# A nanobody against acylphosphatase

Target, acylphosphatase: MEKAWAHLFIKGRVQGVFFRAFTRNVAVKLGLNGWVKNLYDGSVEAVFEGDKELIGQAIEHCRMGPPGAYVDDIEVTWEGYSGRERGFEVRY

Starting nanobody (numbered sequentially along the chain, as is the target): EVQLVESGGGLVQAGGSLGLSCSASGLNFDISVMGWYRQAPGKQREFVARIFVLDQTKYADTVKGRFTISRDNAKNTVYLQMNSLKPEDTAVYYCSSGLGFGPEYWGQGTLVTVSS

This is the structural model for those sequences.
Amino acid sequence: MEKAWAHLFIKGRVQGVFFRAFTRNVAVKLGLNGWVKNLYDGSVEAVFEGDKELIGQAIEHCRMGPPGAYVDDIEVTWEGYSGRERGFEVRY
Amino acid sequence: EVQLVESGGGLVQAGGSLGLSCSASGLNFDISVMGWYRQAPGKQREFVARIFVLDQTKYADTVKGRFTISRDNAKNTVYLQMNSLKPEDTAVYYCSSGLGFGPEYWGQGTLVTVSS
């Protein structure tokens, strides 16, 4: 079972639609560590760390988004697992 | 160890309906991405429908509005309800499962024949 760290920039109509809460629920369900936050440019930034296949599923959930969201694009950067993320938090 | 067993295939008239089910064992069903694919004679296996861990769904364009995928986590079973069937839907239908990057496991398939 391969572990990884993934860094996402999520663009579109993604703020003010409960995107951060949605992302935490996905991560908790899948047992992933990391965080999510809104950026000043209107995008959402997220990190997932854990099982690489489950991170892949989490990314697909983000592409679909919660009701009311419209995701234009997600930039994903993969890196090796370091174990630096603890739990999953919403950052402000 | 992982087993996926499809059932519900058969012969049906065009315009009719048919429900497929797939029982899964040997996997963590609650976090698995479950799906249906189909393969017509002489053609490549093609994606039909997929259901994710929070019950979000995706469909091939050719079946949208006619087919519905669902799951019952208590029974470790995924379903495909097929309505408004066409002769072009004739195929062997395969259940699939995986965690995130596509199917890892497949069933043996169930034949659906739609007569005109």

Every structure and outcome here is a computed view of the interface, not a laboratory measurement.

## CDR2 and CDR3 against the target's helices

The first variant is V53S + F101W. In the binder's CDR2, Val53 lies against target Lys29, Leu30, Gln57 and His61, and its backbone hydrogen-bonds to Gln57. In CDR3, Phe101 rests on target Lys52, Glu53 and Gly56. With V53S + F101W, the predicted hold of the binder on the target tightens, and this becomes the best design so far.

Ser53 gives up valine's packing but adds a side-chain hydrogen bond to Gln57. Trp101 bonds to the backbone of target Lys52 and reaches Trp78. Binder Asp30 gains a salt bridge with target Lys29, while binder Leu54 and Gln56 settle against Lys29 and His61, respectively. A smaller residue 53 may let the loops sit closer, though either change could account for the gain.

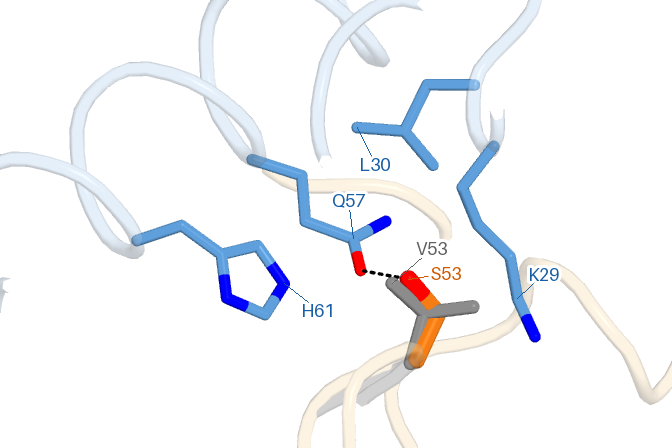
V53S is shown with the old side chain in gray, the new one in orange and target Lys29, Leu30, Gln57 and His61 in blue. The close-ups each come from a single predicted structure, whose polar contacts are dashed; the discussion ignores those that don't recur across predictions.

G100D replaces a CDR3 glycine that only grazes target Glu53 and Gln57. Bottom line on G100D: much poorer predicted binding. The variant cannot be placed reliably on the target and is dropped. Aspartate would bring negative charge close to Glu53, and the loop may also need glycine's backbone freedom.

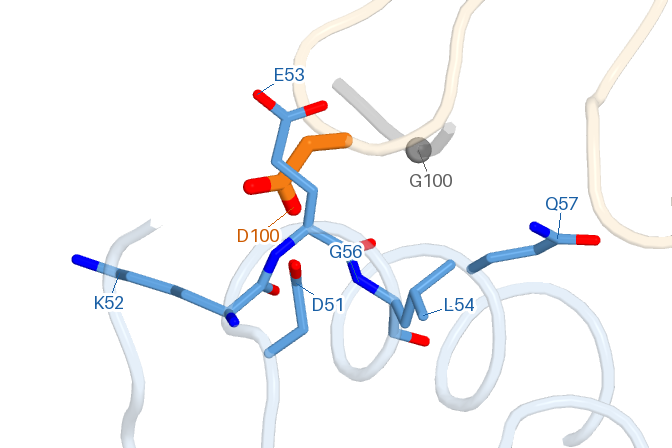
G100D is laid onto the earlier design's pose, near target Glu53, Leu54, Gly56 and Gln57.

D30A + L54I alters the binder's Asp30, the CDR1 partner of target Lys29, and its Leu54, which touches target Val26, Lys29 and His61. The sequence containing D30A + L54I is predicted to bind far more loosely and is not kept. No dependable pose emerges. Alanine cannot form the salt bridge, and isoleucine branches closer to the backbone than leucine, so either could be responsible.

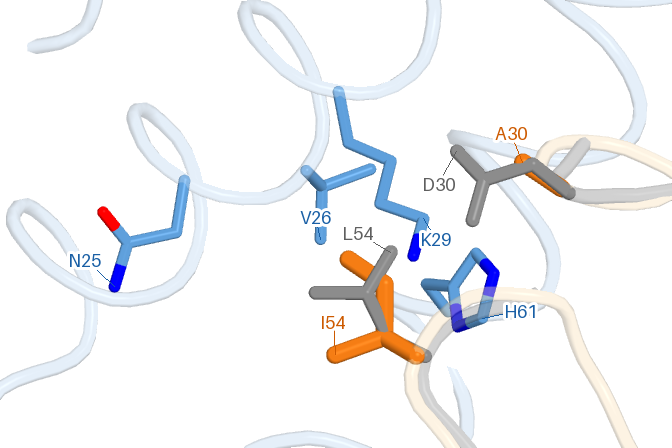
L54I and D30A appear with target Asn25, Val26, Lys29 and His61.

## Around target Glu53 and Gln57

W101V exchanges the binder tryptophan that bonds to the target's Lys52 backbone and covers Glu53, Gly56 and Trp78. The W101V form is predicted to grip the target more tightly and becomes the best design so far. Val101 loses all of those contacts and touches target Glu60 instead. The contacts alone do not explain the gain, but a compact side chain may let CDR3 settle more comfortably along the helix.

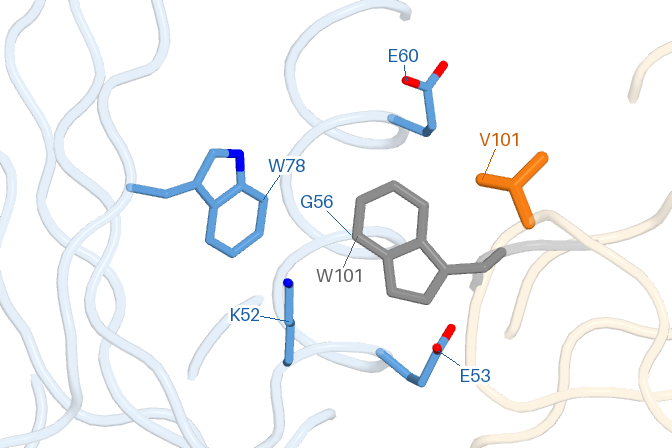
W101V is drawn among target Lys52, Glu53, Gly56, Glu60 and Trp78.

S53A removes the hydroxyl of binder Ser53, which bonds to target Gln57 through both side chain and backbone. With S53A, the modelled hold on the target tightens, so the change is carried forward alongside Val101. Ala53 keeps the backbone bond, and its methyl group meets target Lys29. This spot, where valine earlier touched Leu30, probably suits a small nonpolar group better than a hydroxyl that must shed water to fit.

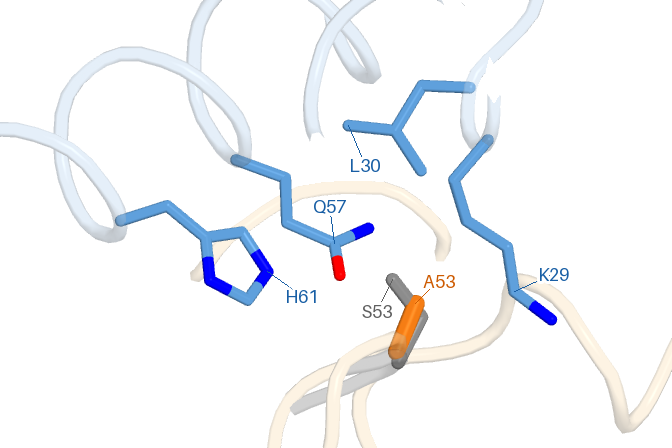
S53A is shown beside target Lys29, Leu30, Gln57 and His61.

E104V concerns a CDR3 glutamate that sits near the like charge of target Glu53. Bottom line on E104V: predicted binding essentially unaffected, and Glu104 stays. Val104 makes no lasting contact with the target. Any repulsion between the glutamates seems to cost little, perhaps because water screens it.

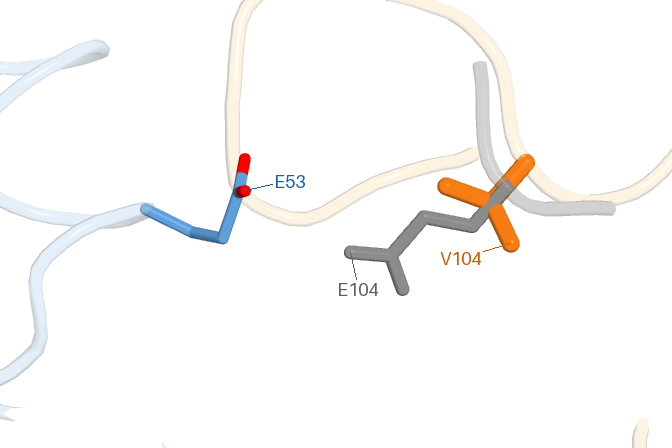
E104V is shown with target Glu53.

## The surface around target His61

L54Y + V101A changes binder Leu54, now resting on target Asn25, Val26, Lys29 and His61, and binder Val101, next to target Glu60. The sequence containing L54Y + V101A is expected to bind more loosely and is set aside.

Tyr54 keeps leucine's partners, reaches Phe22, and hydrogen-bonds to Asn25 and, through its backbone, to His61. However, Ala101 merely brushes target Glu53, and the Asp30 salt bridge to Lys29 disappears. These losses may outweigh the ring's new contacts, but the effects of the two changes cannot be separated.

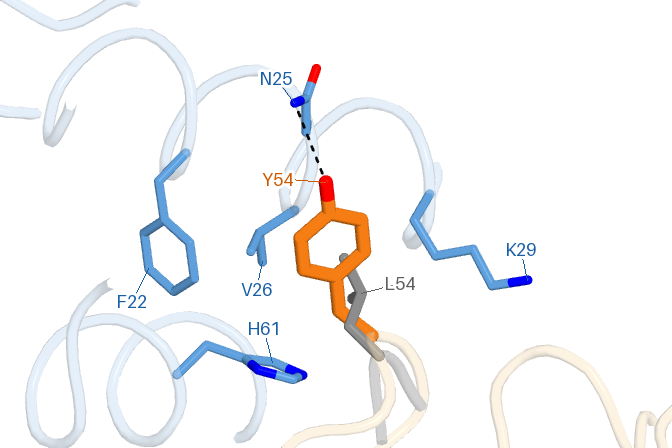
L54Y appears against target Phe22, Asn25, Val26, Lys29 and His61.

A53D puts a carboxylate where binder Ala53 touches target Lys29 and bonds through its backbone to Gln57. The A53D form is predicted to grip far less tightly, and alanine is retained. The prediction finds no convincing way to dock it. Although Lys29 offers an opposite charge, aspartate probably pays too much for being enclosed in this tight, partly nonpolar space.

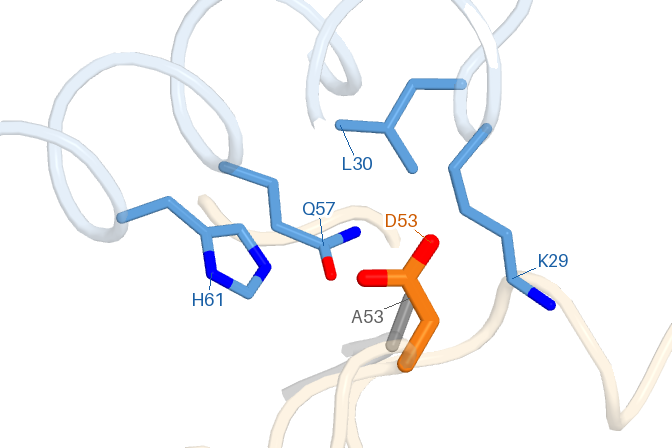
A53D is superimposed on the earlier design's pose, with target Lys29, Leu30, Gln57 and His61.

F52H swaps the CDR2 phenylalanine that spans target Gln57, Glu60, His61 and Met64. With F52H, the computed hold on the target loosens sharply, and the change is discarded. His52 still meets Glu60 and His61 but no longer reaches Gln57 or Met64. A smaller, more polar ring is likely a poor cover for this stretch of helix, especially the greasy methionine.

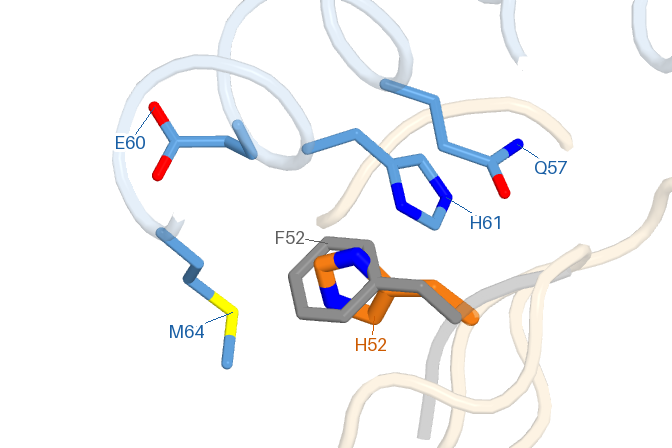
F52H is drawn with target Gln57, Glu60, His61 and Met64.

## The CDR loops between target Lys29 and Glu60

V33L + L99Q involves binder Val33 in CDR1, which leans on target Gln57, and binder Leu99 in CDR3, which touches target Leu54 and makes a backbone hydrogen bond to Gln57. Bottom line on V33L + L99Q: poorer predicted binding, so neither is adopted. Both new residues keep the same partners, leaving the decline unexplained by contacts. Leucine could crowd Gln57, or polar glutamine could be a worse match for the target's leucine.

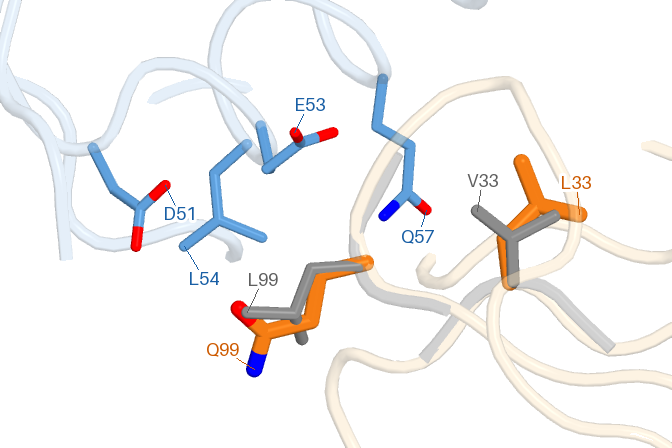
L99Q and V33L are shown near target Asp51, Glu53, Leu54 and Gln57.

L54K introduces a positive charge where binder Leu54 lies across target Asn25, Val26, Lys29 and His61. The sequence containing L54K is predicted to bind much more loosely and is left behind. Its position on the target is uncertain. Lysine would plausibly be repelled by Lys29, and would replace leucine's compact nonpolar contact with Val26 by a flexible, charged chain.

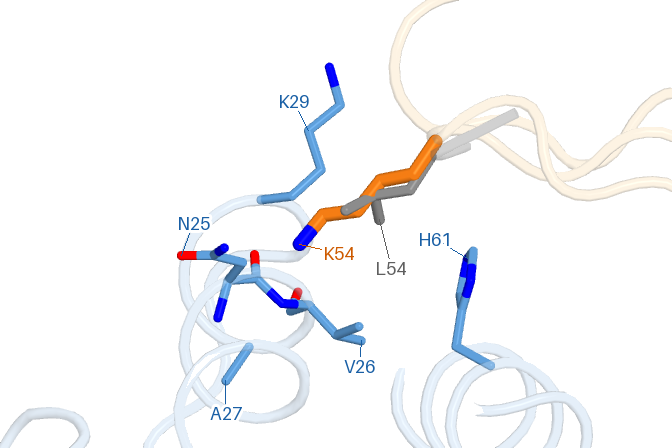
L54K is placed on the earlier design's pose, among target Asn25, Val26, Lys29 and His61.

F52P + L54M changes two CDR2 residues that share target His61: Phe52, which extends to Met64, and Leu54, which extends to Val26. The F52P + L54M form is expected to grip far less tightly and is not carried forward. No trustworthy complex results. Proline removes the ring and constrains the backbone, making it the likelier cause, but methionine's effect is not isolated.

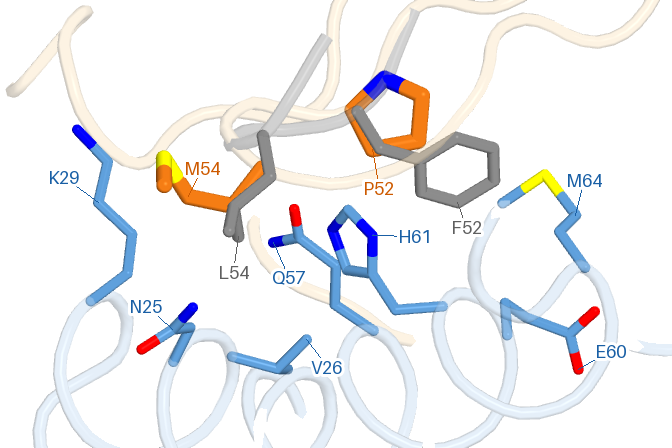
L54M and F52P are overlaid on the earlier design's pose, with target Val26, Lys29, Glu60, His61 and Met64.

V101N makes a polar residue of binder Val101, the neighbour of target Glu60. With V101N, the predicted hold is about unchanged, and valine remains. Asn101 touches Glu60 too. Since the two side chains are similar in size, and valine improves on tryptophan in the predictions, bulk seems to matter more here than polarity.

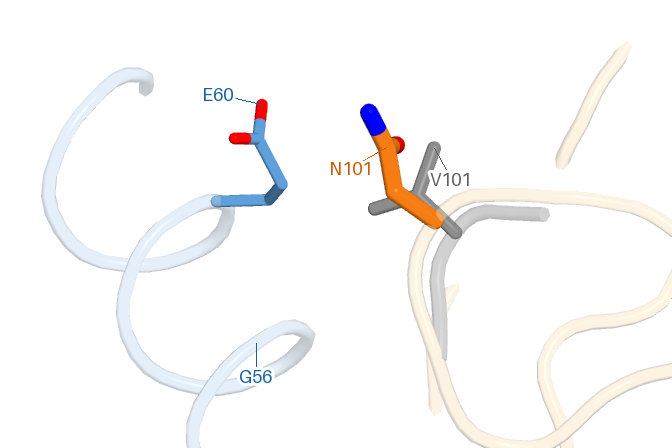
V101N appears beside target Gly56 and Glu60.

I31M + A53I alters binder Ile31 in CDR1, which contacts target Leu30 and Leu54, and binder Ala53, next to target Lys29. Both bond to target Gln57 through their backbones. Bottom line on I31M + A53I: much poorer predicted binding, and the pair is dropped. The variant has no reliable binding mode. Isoleucine may overfill position 53, while methionine may fit the target's leucines less snugly.

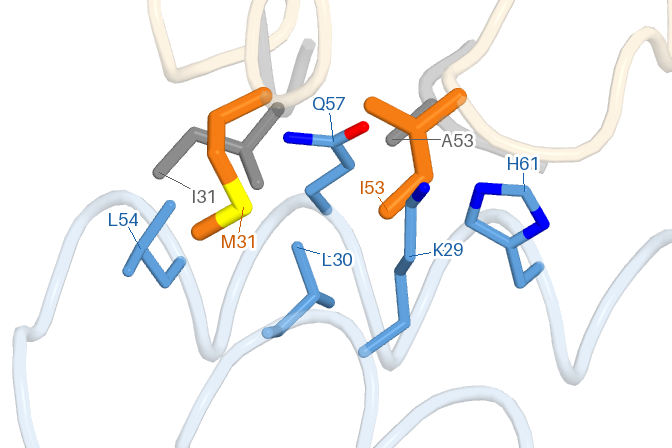
A53I and I31M are drawn with target Lys29, Leu30, Leu54, Gln57 and His61.

A53L enlarges only binder Ala53, with its Lys29 contact and backbone bond to Gln57. The sequence containing A53L is predicted to bind far more loosely, so alanine stays. Leu53 reaches target Lys29, Leu30 and His61, but the bond to Gln57 is gone. Binder Asp30 also loses its salt bridge, and binder Leu54 comes away from Val26 and His61. The larger side chain appears to act as a wedge, gaining contacts at its neighbours' expense.

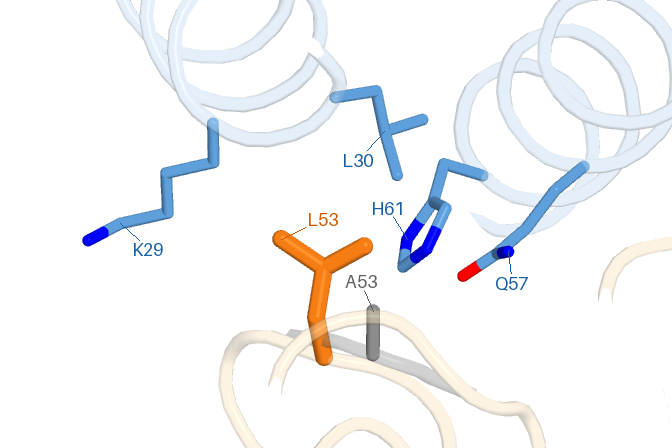
A53L is shown among target Lys29, Leu30, Gln57 and His61.

## CDR3 and CDR1 beside target Glu53 and Gln57

G100K adds a long, positive side chain to binder Gly100, which has only a glancing contact with target Glu53. The G100K form is predicted to grip less tightly and is not kept. Lys100 lies against Glu53 without forming a salt bridge. Because both charges fare worse than glycine here, electrostatics alone seems an unlikely explanation.

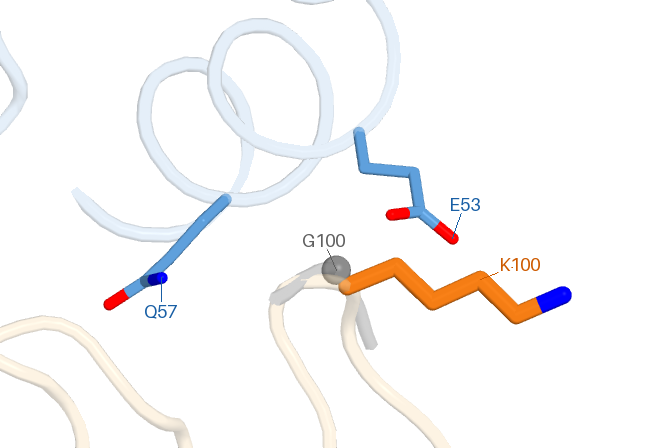
G100K appears with target Glu53 and Gln57.

V33S shrinks binder Val33, which rests against target Gln57. With V33S, the modelled hold loosens greatly, and valine is retained. Ser33 hardly reaches Gln57, and binder Gln56 loses touch with target Phe22. A salt bridge from binder Lys58 to target Glu60 appears but does not compensate. Valine probably supports Gln57, on which several binder backbone bonds converge, and it may also brace the adjacent loops.

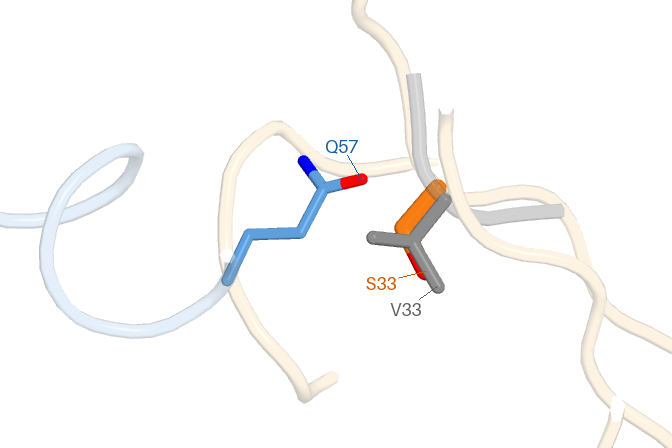
V33S is drawn next to target Gln57.

G100Y places an aromatic ring at binder Gly100, which otherwise just skims target Glu53. Bottom line on G100Y: poorer predicted binding, and glycine stays. Tyr100 lies on target Gly56 and Gln57, and binder Leu99 picks up Glu53, so added contact again fails to help. With acidic, basic and aromatic replacements all falling short, CDR3 likely needs glycine's small size or flexibility.

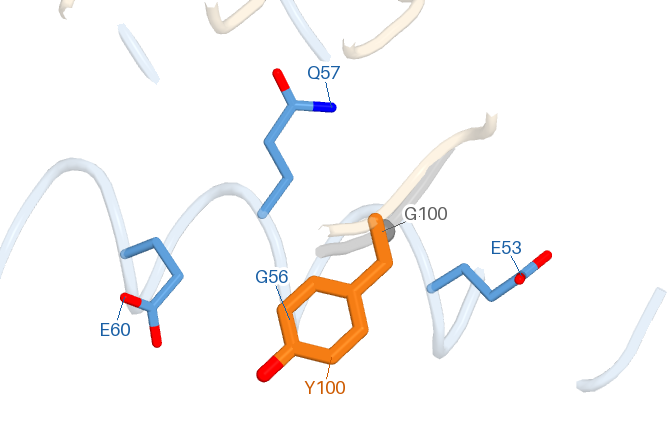
G100Y is shown against target Glu53, Gly56, Gln57 and Glu60.

## The whole interface

The best design overall is the one reached with S53A. It differs from the start by V53A + F101V and is predicted to bind far better, with a confidently modelled interface.

Final sequence: EVQLVESGGGLVQAGGSLGLSCSASGLNFDISVMGWYRQAPGKQREFVARIFALDQTKYADTVKGRFTISRDNAKNTVYLQMNSLKPEDTAVYYCSSGLGVGPEYWGQGTLVTVSS

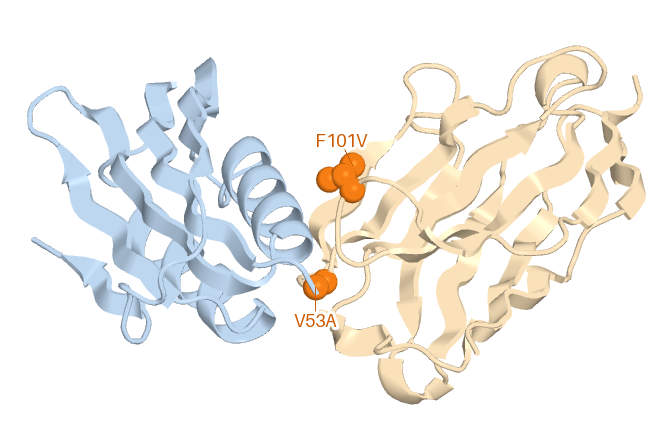
The final complex shows the target in pale blue and the binder in pale orange, with orange spheres for the side chains that differ from the start.

The predictions favor a binder that sits close against the target's two helices, centred on Gln57. That residue hydrogen-bonds to the backbones of binder Ile31, Ala53 and Leu99 and is flanked by binder Val33 and Phe52. Single changes give the clearest preferences: a large nonpolar ring at binder position 52, valine over serine at 33, alanine at 53, leucine over lysine at 54 and glycine at 100. Position 101 favors a modest side chain, either valine or asparagine, while glutamate and valine serve about equally at 104.

The modelled complex also has binder Ile31 and Leu99 against the target's leucines, Asp30 paired with target Lys29, and binder Gln56 bonded to target His61 and the Gly65 backbone. These look worth preserving, although no variant tests them individually.

The predictions disfavor bulk or negative charge at binder position 53, positive charge at 54, small polar substitutes at 33 and 52, and every side chain tried at 100. On this surface, they favor side chains that let neighbouring residues stay seated over those that simply touch more of the target.